# Side-chain edits in a minibinder against a PadR family regulator

The target is a PadR family transcriptional regulator from Acidobacteriota.

Target sequence: MTSLPDTVTREILLSFWKVHILHHAEERVIYGQWIANELRRHGYNISPGTLYPLLKRMELNGWLKCSQSPRAGAHARKEYRLTKEGARILTLIRAQVEQLYREVVEEVRDYRRRASPTR

Starting binder sequence: GKKKKKDDDDDDDDEAETDADVLAEMKLFKLAAYYLMIEENGDPALRRYLARKMEKIIDQLKKIEKDLSPATLKKLKAVLKFFERVVREVLASS

The two are predicted to dock like this:
């Protein structure tokens, strides 16, 4: 990961953050500060200038539905929950992640066995 | 006005992402994973095997470019040149 160009790394991280957000939205109502803290816990410092446009785009995509927090007064915050379309997209993504694991781990192991002289 | 027609040429201006956009981003994940394995492995045969896997993914991405939103296509162009160069260099090094 440290050997990727910064621009490539940025685009990969944006995709990872979308997947991460969808995953958590399946389990709970989410909000920007919570996601920022969660990503920071994993070592990713996403700025508000990147995170909030990302959430808005996911809402535009129909993957998340935005509503106001039930918290009182002027401290209301935007809350996001997974939609049916978001759940469908997450299923698609999970299939791709499973395939990635099999291709990167299992198929490489199988290739090495075929190339081995242990026959 | 004539400016509005320019902004709505294909109705994909600042538009929602579709399944094609999602699949393209997931394929970029695959490319990054294969690249990192190439960087961690010195075995030329394994490196070529991984590069051929990347080559197939790049071909798949090119086949769906017409289905991508402008934003996704811009990101793909920024990233794909790097992976194409990696594949070319690995396969050329025999």
């Amino acid at each position: 990961m440290t050997s990727l160009p910064d621009t490539v790394t940025r685009e990969i991280l944006l995709s990872f953050w979308k997947v991460h957000i969808l995953h958590h939205a399946e389990e709970r109502v989410i909000y920007g500060q919570w996601i920022a803290n969660e990503l920071r816990r994993h070592g990713y410092n996403i700025s508000p200038g990147t995170l909030y446009p990302l959430l808005k785009r996911m809402e535009l995509n129909g993957w998340l539905k935005c509503s106001q927090s039930p918290r009182a007064g002027a401290h209301a915050r935007k809350e996001y929950r997974l939609t049916k379309e978001g759940a469908r997209i997450l299923t698609l993504i999970r299939a791709q992640v499973e395939q990635l694991y099999r291709e990167v781990v299992e198929e490489v192991r199988d290739y090495r066995r075929r190339a081995s002289p242990t026959r | 006005g004539k400016k509005k027609k320019k902004d709505d040429d294909d109705d994909d201006d600042d538009e929602a992402e579709t399944d094609a956009d999602v699949l393209a981003e997931m394929k970029l994940f695959k490319l990054a994973a294969y690249y990192l394995m190439i960087e961690e492995n010195g075995d030329p045969a394994l490196r070529r095997y991984l590069a051929r896997k990347m080559e197939k993914i790049i071909d798949q991405l090119k086949k769906i470019e017409k289905d991508l939103s402008p934003a996704t296509l811009k990101k793909l162009k920024a990233v794909l040149k790097f992976f194409e160069r990696v594949v070319r260099e690995v396969l050329a090094s025999s």

All structures and binding outcomes described here are computational predictions, and none has been measured.

## L to T at position 23

The first candidate changes L to T at position 23 and ranks lower than its parent, the starting design. In the binder's first helix, L23 rests against the target's L92 and Q96, whereas the shorter, more polar threonine only grazes Q96. The likely cost is the lost hydrophobic contact with L92, and leucine stays.

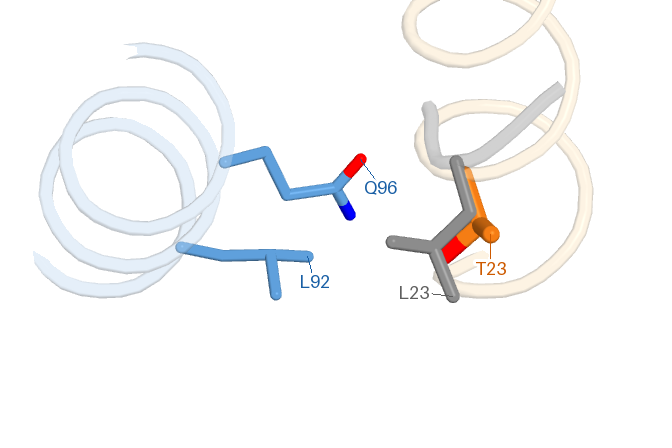
L to T at binder position 23, with the old side chain in gray, the new one in orange and target residues L92 and Q96 in blue. Each close-up shows one of several predicted models, with close polar atoms joined by dashes; some don't hold up in repeat predictions, and the text doesn't count them.

## N to Q at position 41

Changing N to Q at position 41 is predicted to be harmless. Either amide, in this binder loop, forms a hydrogen bond to the target's R112, so the extra methylene appears easy to accommodate. A candidate replaces the parent only by ranking higher, so N41 remains.

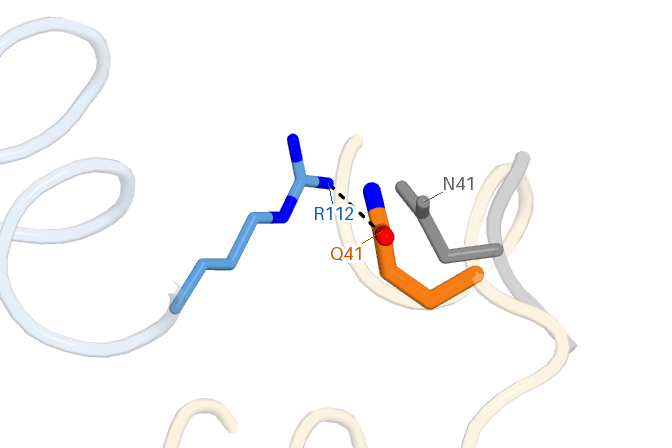
N to Q at binder position 41, beside target residue R112.

## E to L at position 15 and V to F at position 22

Together, E to L at position 15 and V to F at position 22 are strongly disfavored by the calculation. The parent's loop residue E15 merely brushes the target's L60, but V22, in the first helix, nestles among the target's W63, I89 and I93. The candidate cannot be placed reliably on the target. A phenyl ring may be too bulky for the valine's site, although the two edits cannot be separated.

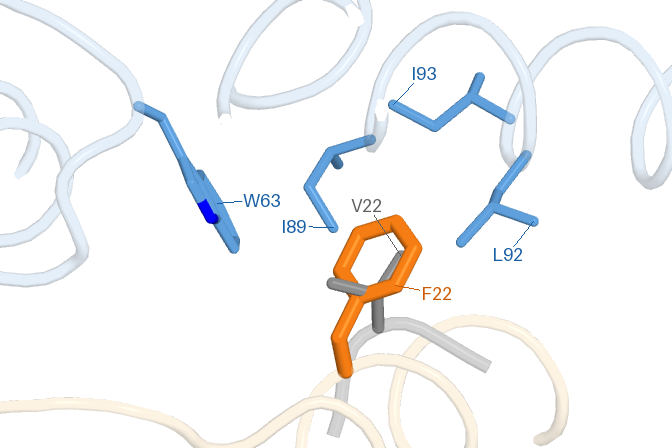
V to F at binder position 22, with target residues W63, I89, L92 and I93.

## Y to R at position 34

With Y to R at position 34, the candidate ranks about level with the parent. Tyrosine, in the first helix, hydrogen-bonds to the target's E103 and lies against V104. Arginine instead forms salt bridges with the target's E103 and E107, while the binder's D43 gains a hydrogen bond to the target's Y111. The new polar contacts may simply offset the lost packing, and Y34 is kept.

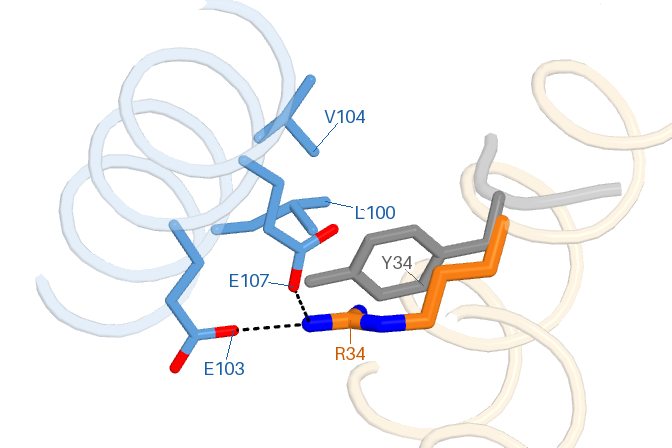
Y to R at binder position 34, with target residues L100, E103, V104 and E107.

## A to P at position 16 and Q to K at position 60

Together, A to P at position 16 and Q to K at position 60 are favored by the calculation, and both pass into the new parent. The contacts do not explain the gain. The binder's A16 sits against the target's L60, while proline only skims L60 and N61. Binder position 60, in the second helix, has no lasting target contact before or after. Proline might stiffen the loop, or lysine might alter the binder's electrostatics, but neither can be credited alone.

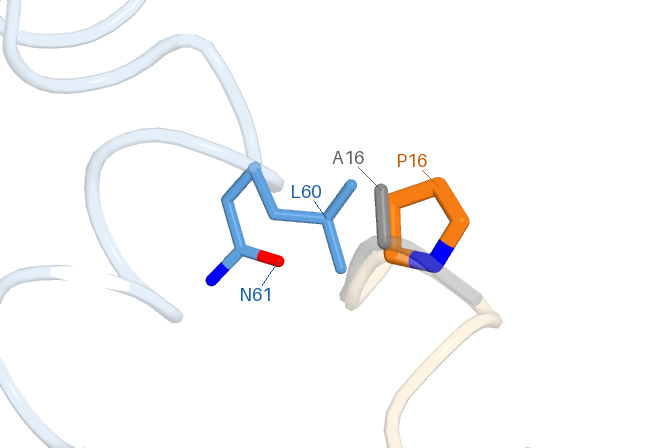
A to P at binder position 16, near target residues L60 and N61.

## Y to F at position 34

The calculation is indifferent to Y to F at position 34, which is not adopted. In the current parent, Y34 leans on the target's V104 without its earlier hydrogen bond, and phenylalanine lies against E103 and V104. The hydroxyl seems dispensable and, given the arginine result, so does the ring.

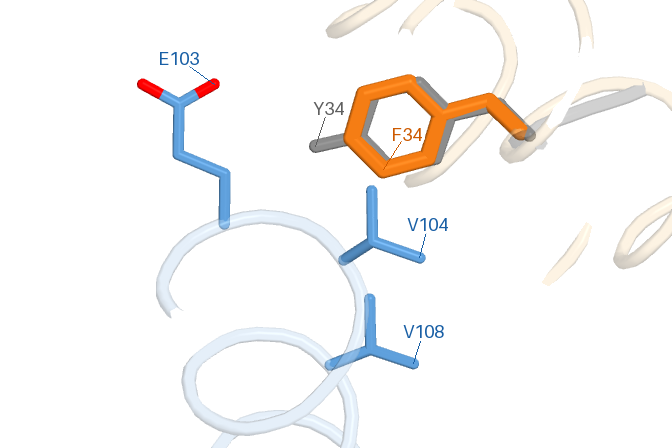
Y to F at binder position 34, with target residues E103, V104 and V108.

## D to N at position 14 and E to T at position 25

Combining D to N at position 14 with E to T at position 25 is predicted to be harmless, and the parent stands. Binder loop position 14 stays peripheral, brushing the target's R57 as well as L60. In the first helix, threonine gives up E25's salt bridge to the target's K18 and its hydrogen bond to S15, which it now only grazes. The binder's K75 also loses its salt bridge to the target's E11. These polar contacts may contribute little, perhaps because water competes for them.

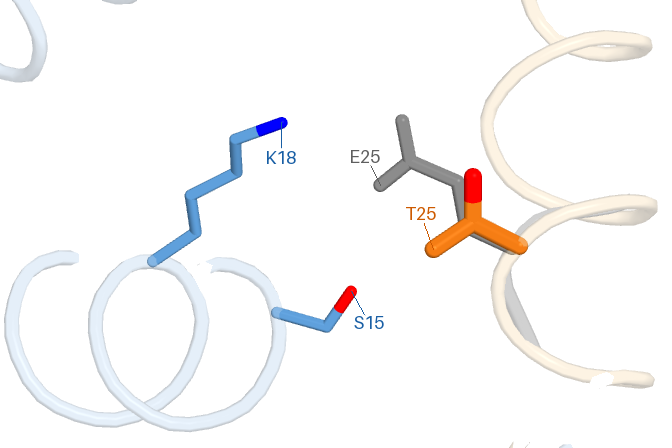
E to T at binder position 25, facing target residues S15 and K18.

## L to E at position 28

The edit of L to E at position 28 is predicted to be harmful. This first-helix leucine makes only glancing contact with the target's I12, but glutamate brings a negative charge close to the target's E11. Repulsion may unsettle the wider interface, since the binder's V22, E25 and V79 lose their respective contacts with the target's I89, S15 and V8.

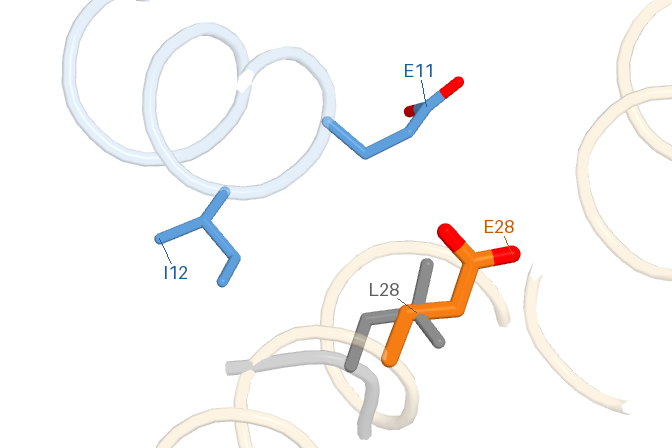
L to E at binder position 28, near target residues E11 and I12.

## V to M at position 22 and F to T at position 83

A candidate with V to M at position 22 and F to T at position 83 ranks far lower than the parent. Methionine still meets the target's W63 and I93 but no longer I89. In the third helix, F83 covers the target's L4 and V8, whereas threonine finds no consistent partner. Hydrophobic packing thus thins at separate sites, and either loss or both could account for the drop.

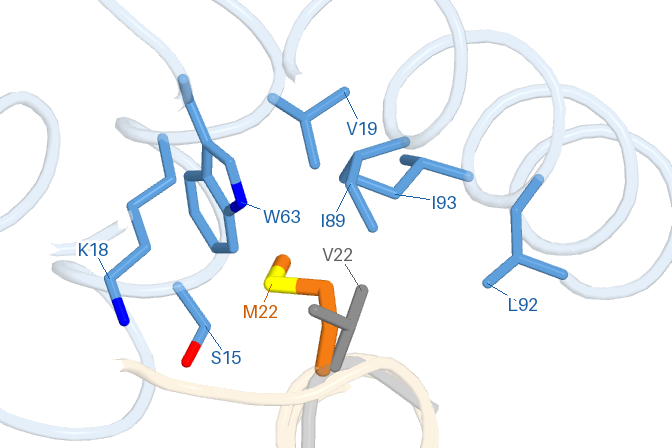
V to M at binder position 22, among target residues including W63, I89, L92 and I93.

## F to Y at position 29 and A to M at position 32

The calculation disfavors F to Y at position 29 paired with A to M at position 32, both in the first helix. Tyrosine keeps F29's contacts with the target's I12 and F16 but trades S15 for L100. Methionine retains alanine's contact with the target's I12 and also reaches L4. Elsewhere, the binder's F82 gains packing against the target's T2 and S3, and the binder's E89 hydrogen-bonds to T2. Burying a hydroxyl or crowding the helix might outweigh these additions, though the contacts alone do not explain the result.

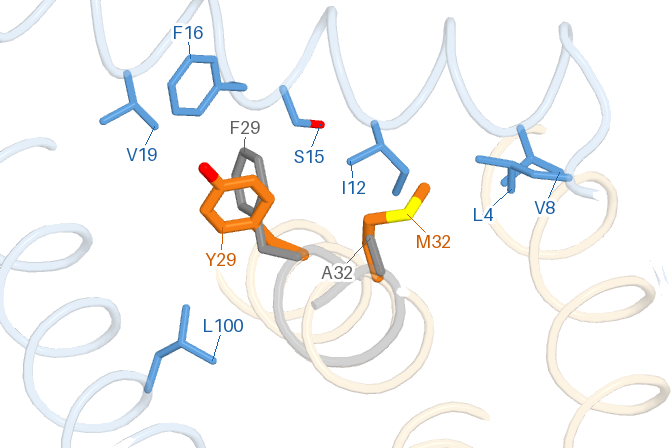
F to Y at binder position 29 and A to M at position 32, with target residues including L4, I12, S15, F16 and L100.

## D to L at position 13 and K to E at position 53

With D to L at position 13 and K to E at position 53, the candidate ranks lower. The loop edit only adds a faint contact with the target's R57 to that with L60. In the second helix, however, K53's salt bridge to the target's E107 gives way to neighboring negative charges. This reversal is the more plausible cause, although it is not tested alone.

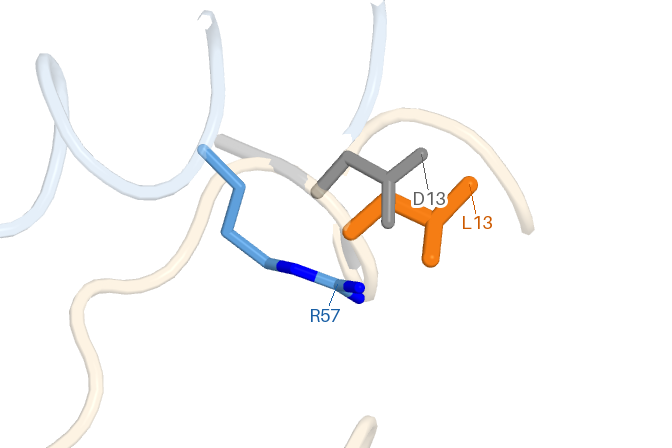
D to L at binder position 13, near target residue R57.

## P to L at position 16

Changing P to L at position 16 is predicted to be harmful, so proline stays. Leucine presses against the target's L60, where proline only skims L60 and N61, yet the binder's E25 and F29 both lose contact with the target's S15. Alanine also rests on L60 in the lower-ranking starting design, which suggests that loop shape matters more here than close packing.

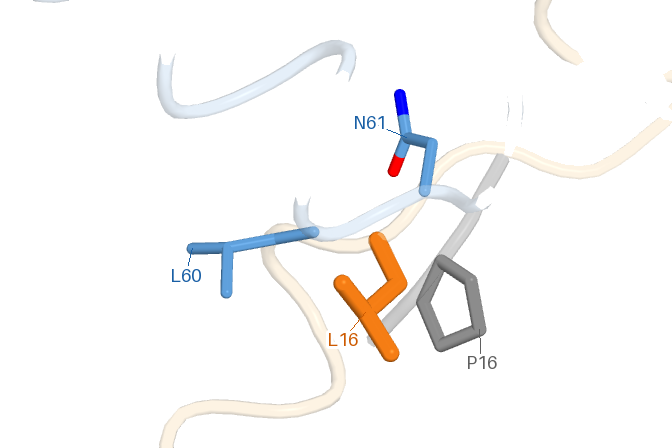
P to L at binder position 16, beside target residues L60 and N61.

## V to Q at position 86

The edit of V to Q at position 86 leaves the ranking essentially unchanged and is not carried forward. Neither side chain engages the target consistently from this third-helix position, which probably explains why a polar residue is tolerated.

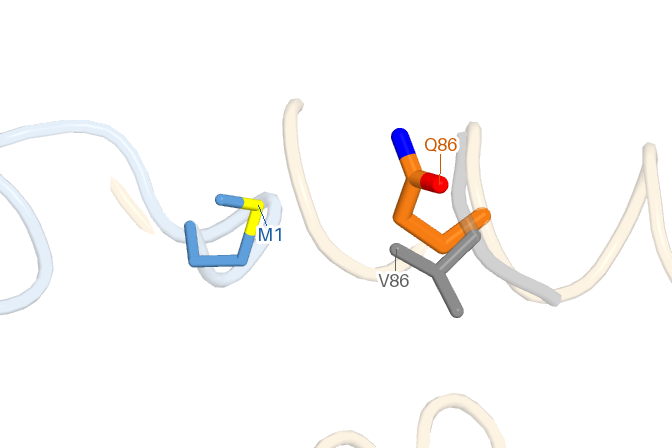
V to Q at binder position 86, with target residue M1.

## D to F at position 14 and E to W at position 89

The pairing of D to F at position 14 and E to W at position 89 is neither favored nor disfavored, and the parent is retained. Phenylalanine settles onto the target's L60, which aspartate hardly reaches, while binder position 89 in the third helix has no stable target contact either way. Once more, covering L60 brings no evident reward.

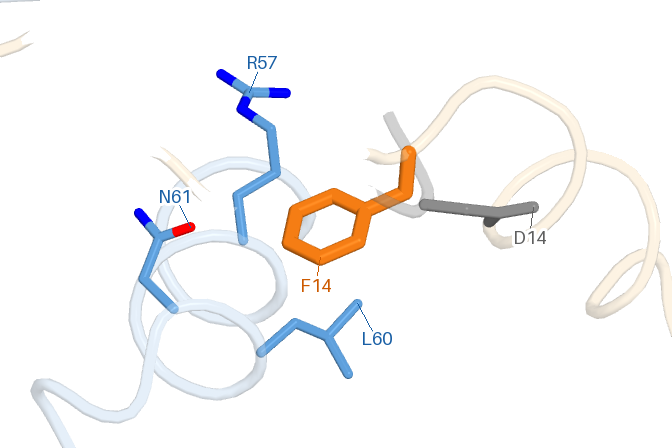
D to F at binder position 14, with target residues R57, L60 and N61.

## V to K at position 22 and L to F at position 46

Introducing V to K at position 22 with L to F at position 46 is predicted to be very harmful. The parent's V22 occupies the target's W63, I89 and I93 patch, and its L46, in the second helix, lies along the target's Y111 and R112. No dependable arrangement of the complex emerges for the candidate. Burying a charge in the nonpolar patch is a likely cause, but the larger residue at position 46 may contribute.

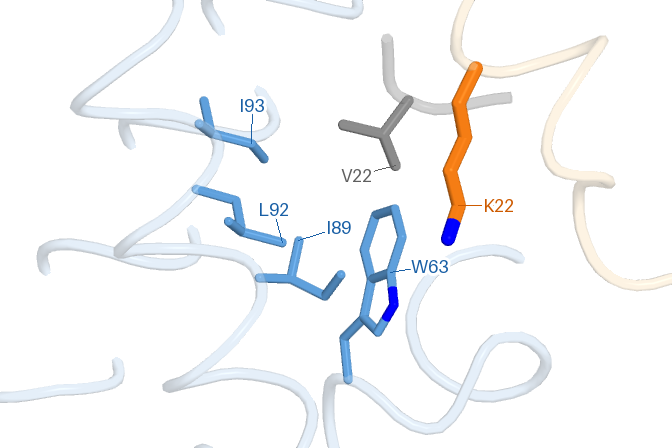
V to K at binder position 22, with target residues W63, I89, L92 and I93.

## K to L at position 53 and V to A at position 86

The candidate carrying K to L at position 53 and V to A at position 86 ranks far lower. Leucine cannot form the salt bridge to the target's E107, neither new side chain holds a target contact, and the binder docks differently. Since position 86 tolerates glutamine, suspicion falls on the loss of K53, which may help orient the binder. An effect of the smaller alanine cannot be excluded.

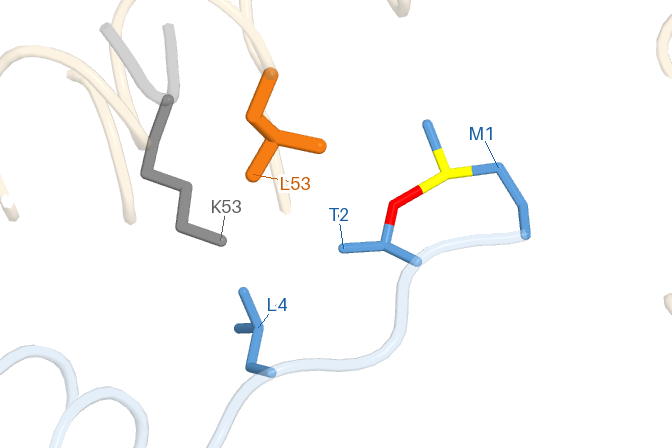
K to L at binder position 53, with the old binder overlaid on the new pose and target residues M1, T2 and L4 drawn.

## A to G at position 32

The calculation disfavors A to G at position 32. Alanine's methyl group fits against the target's I12, which glycine scarcely reaches, and the binder's E25 loses its hydrogen bond to the target's S15. That bond appears dispensable in the candidate with threonine at position 25, so reduced packing and glycine's weak preference for helices are likelier explanations.

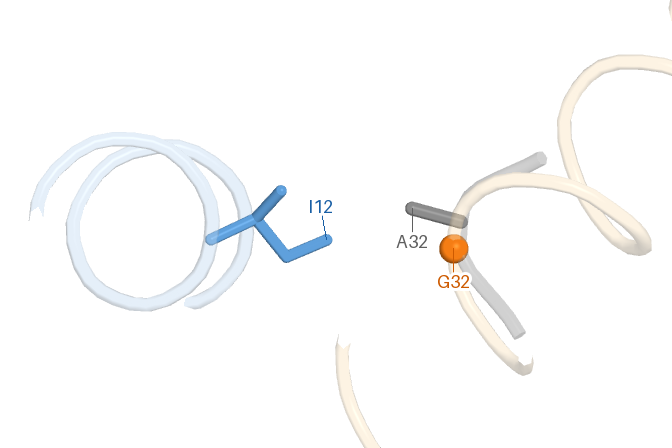
A to G at binder position 32, beside target residue I12.

## M to Q at position 37

Changing M to Q at position 37 is predicted to be helpful, and this candidate becomes the parent. Methionine, in the first helix, lies across the target's V104 and V108, while glutamine hydrogen-bonds to the backbone of V104. The binder's K30 also gains contact with V104, although its M26 parts from the target's I93. A directional bond to the backbone may seat the helix better than a flexible nonpolar side chain does.

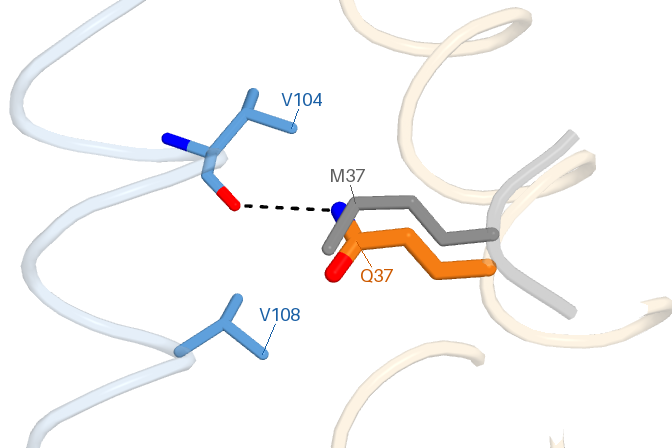
M to Q at binder position 37, with target residues V104 and V108.

## A to S at position 45

With A to S at position 45, the candidate ranks alongside the parent and is not adopted. Alanine, in the second helix, lightly touches the target's Y111, whereas serine makes both backbone and side-chain hydrogen bonds to it. These may do little more than replace bonds to water.

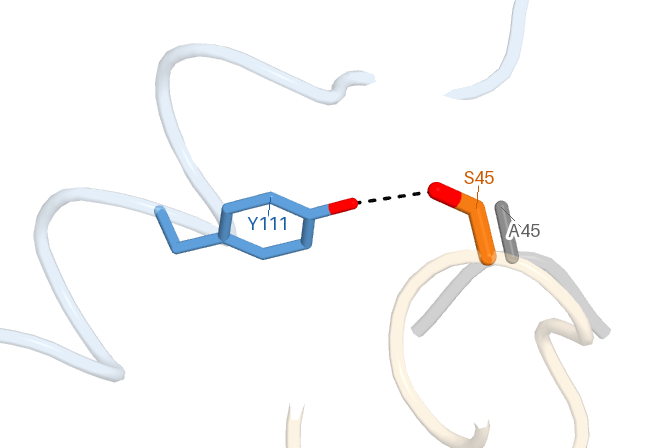
A to S at binder position 45, beside target residue Y111.

## The final design and the target's preferences

The best design overall ranks higher than the start and has a confidently predicted interface. It carries A to P at position 16, M to Q at position 37 and Q to K at position 60.

Final binder sequence: GKKKKKDDDDDDDDEPETDADVLAEMKLFKLAAYYLQIEENGDPALRRYLARKMEKIIDKLKKIEKDLSPATLKKLKAVLKFFERVVREVLASS

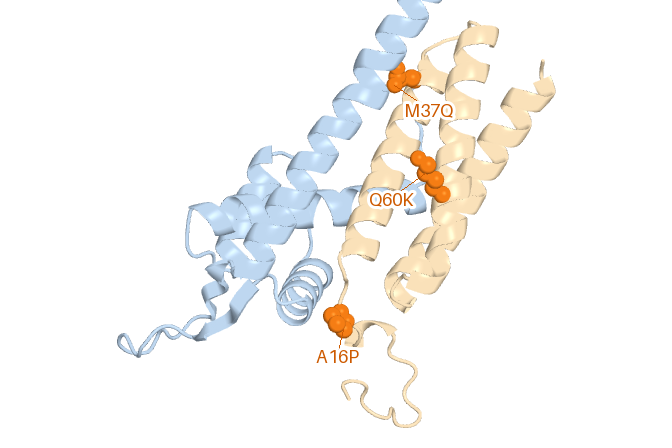
The final complex, with the target in pale blue, the binder in pale orange and the side chains that differ from the start as orange spheres.

The predictions favor a binder whose first helix presents closely fitted nonpolar side chains: V22 against the target's W63, I89 and I93, L23 against L92, F29 against I12 and F16, and A32 against I12. From the third helix, F83 extends this surface over the target's L4 and V8. Single edits support the binder's L23 and A32, whereas the case for V22, F29 and F83 rests on paired edits.

Among polar binder residues, the calculation favors glutamine at position 37, bonded to the backbone of the target's V104. Paired edits also point to a positive charge at position 53, opposite the target's E107. In the binder's loop, proline is preferred to leucine at position 16. Binder positions 14, 25, 34, 41, 45, 86 and 89 each tolerate at least one replacement.

The predictions argue against placing acidic residues beside the target's E11 or E107, putting bulk or charge at binder position 22, enlarging positions 29 and 32 together, or trimming the side chains at 23, 32 and 83. Extra contacts at the rim, such as those with the target's L60 or Y111, bring no predicted benefit in themselves.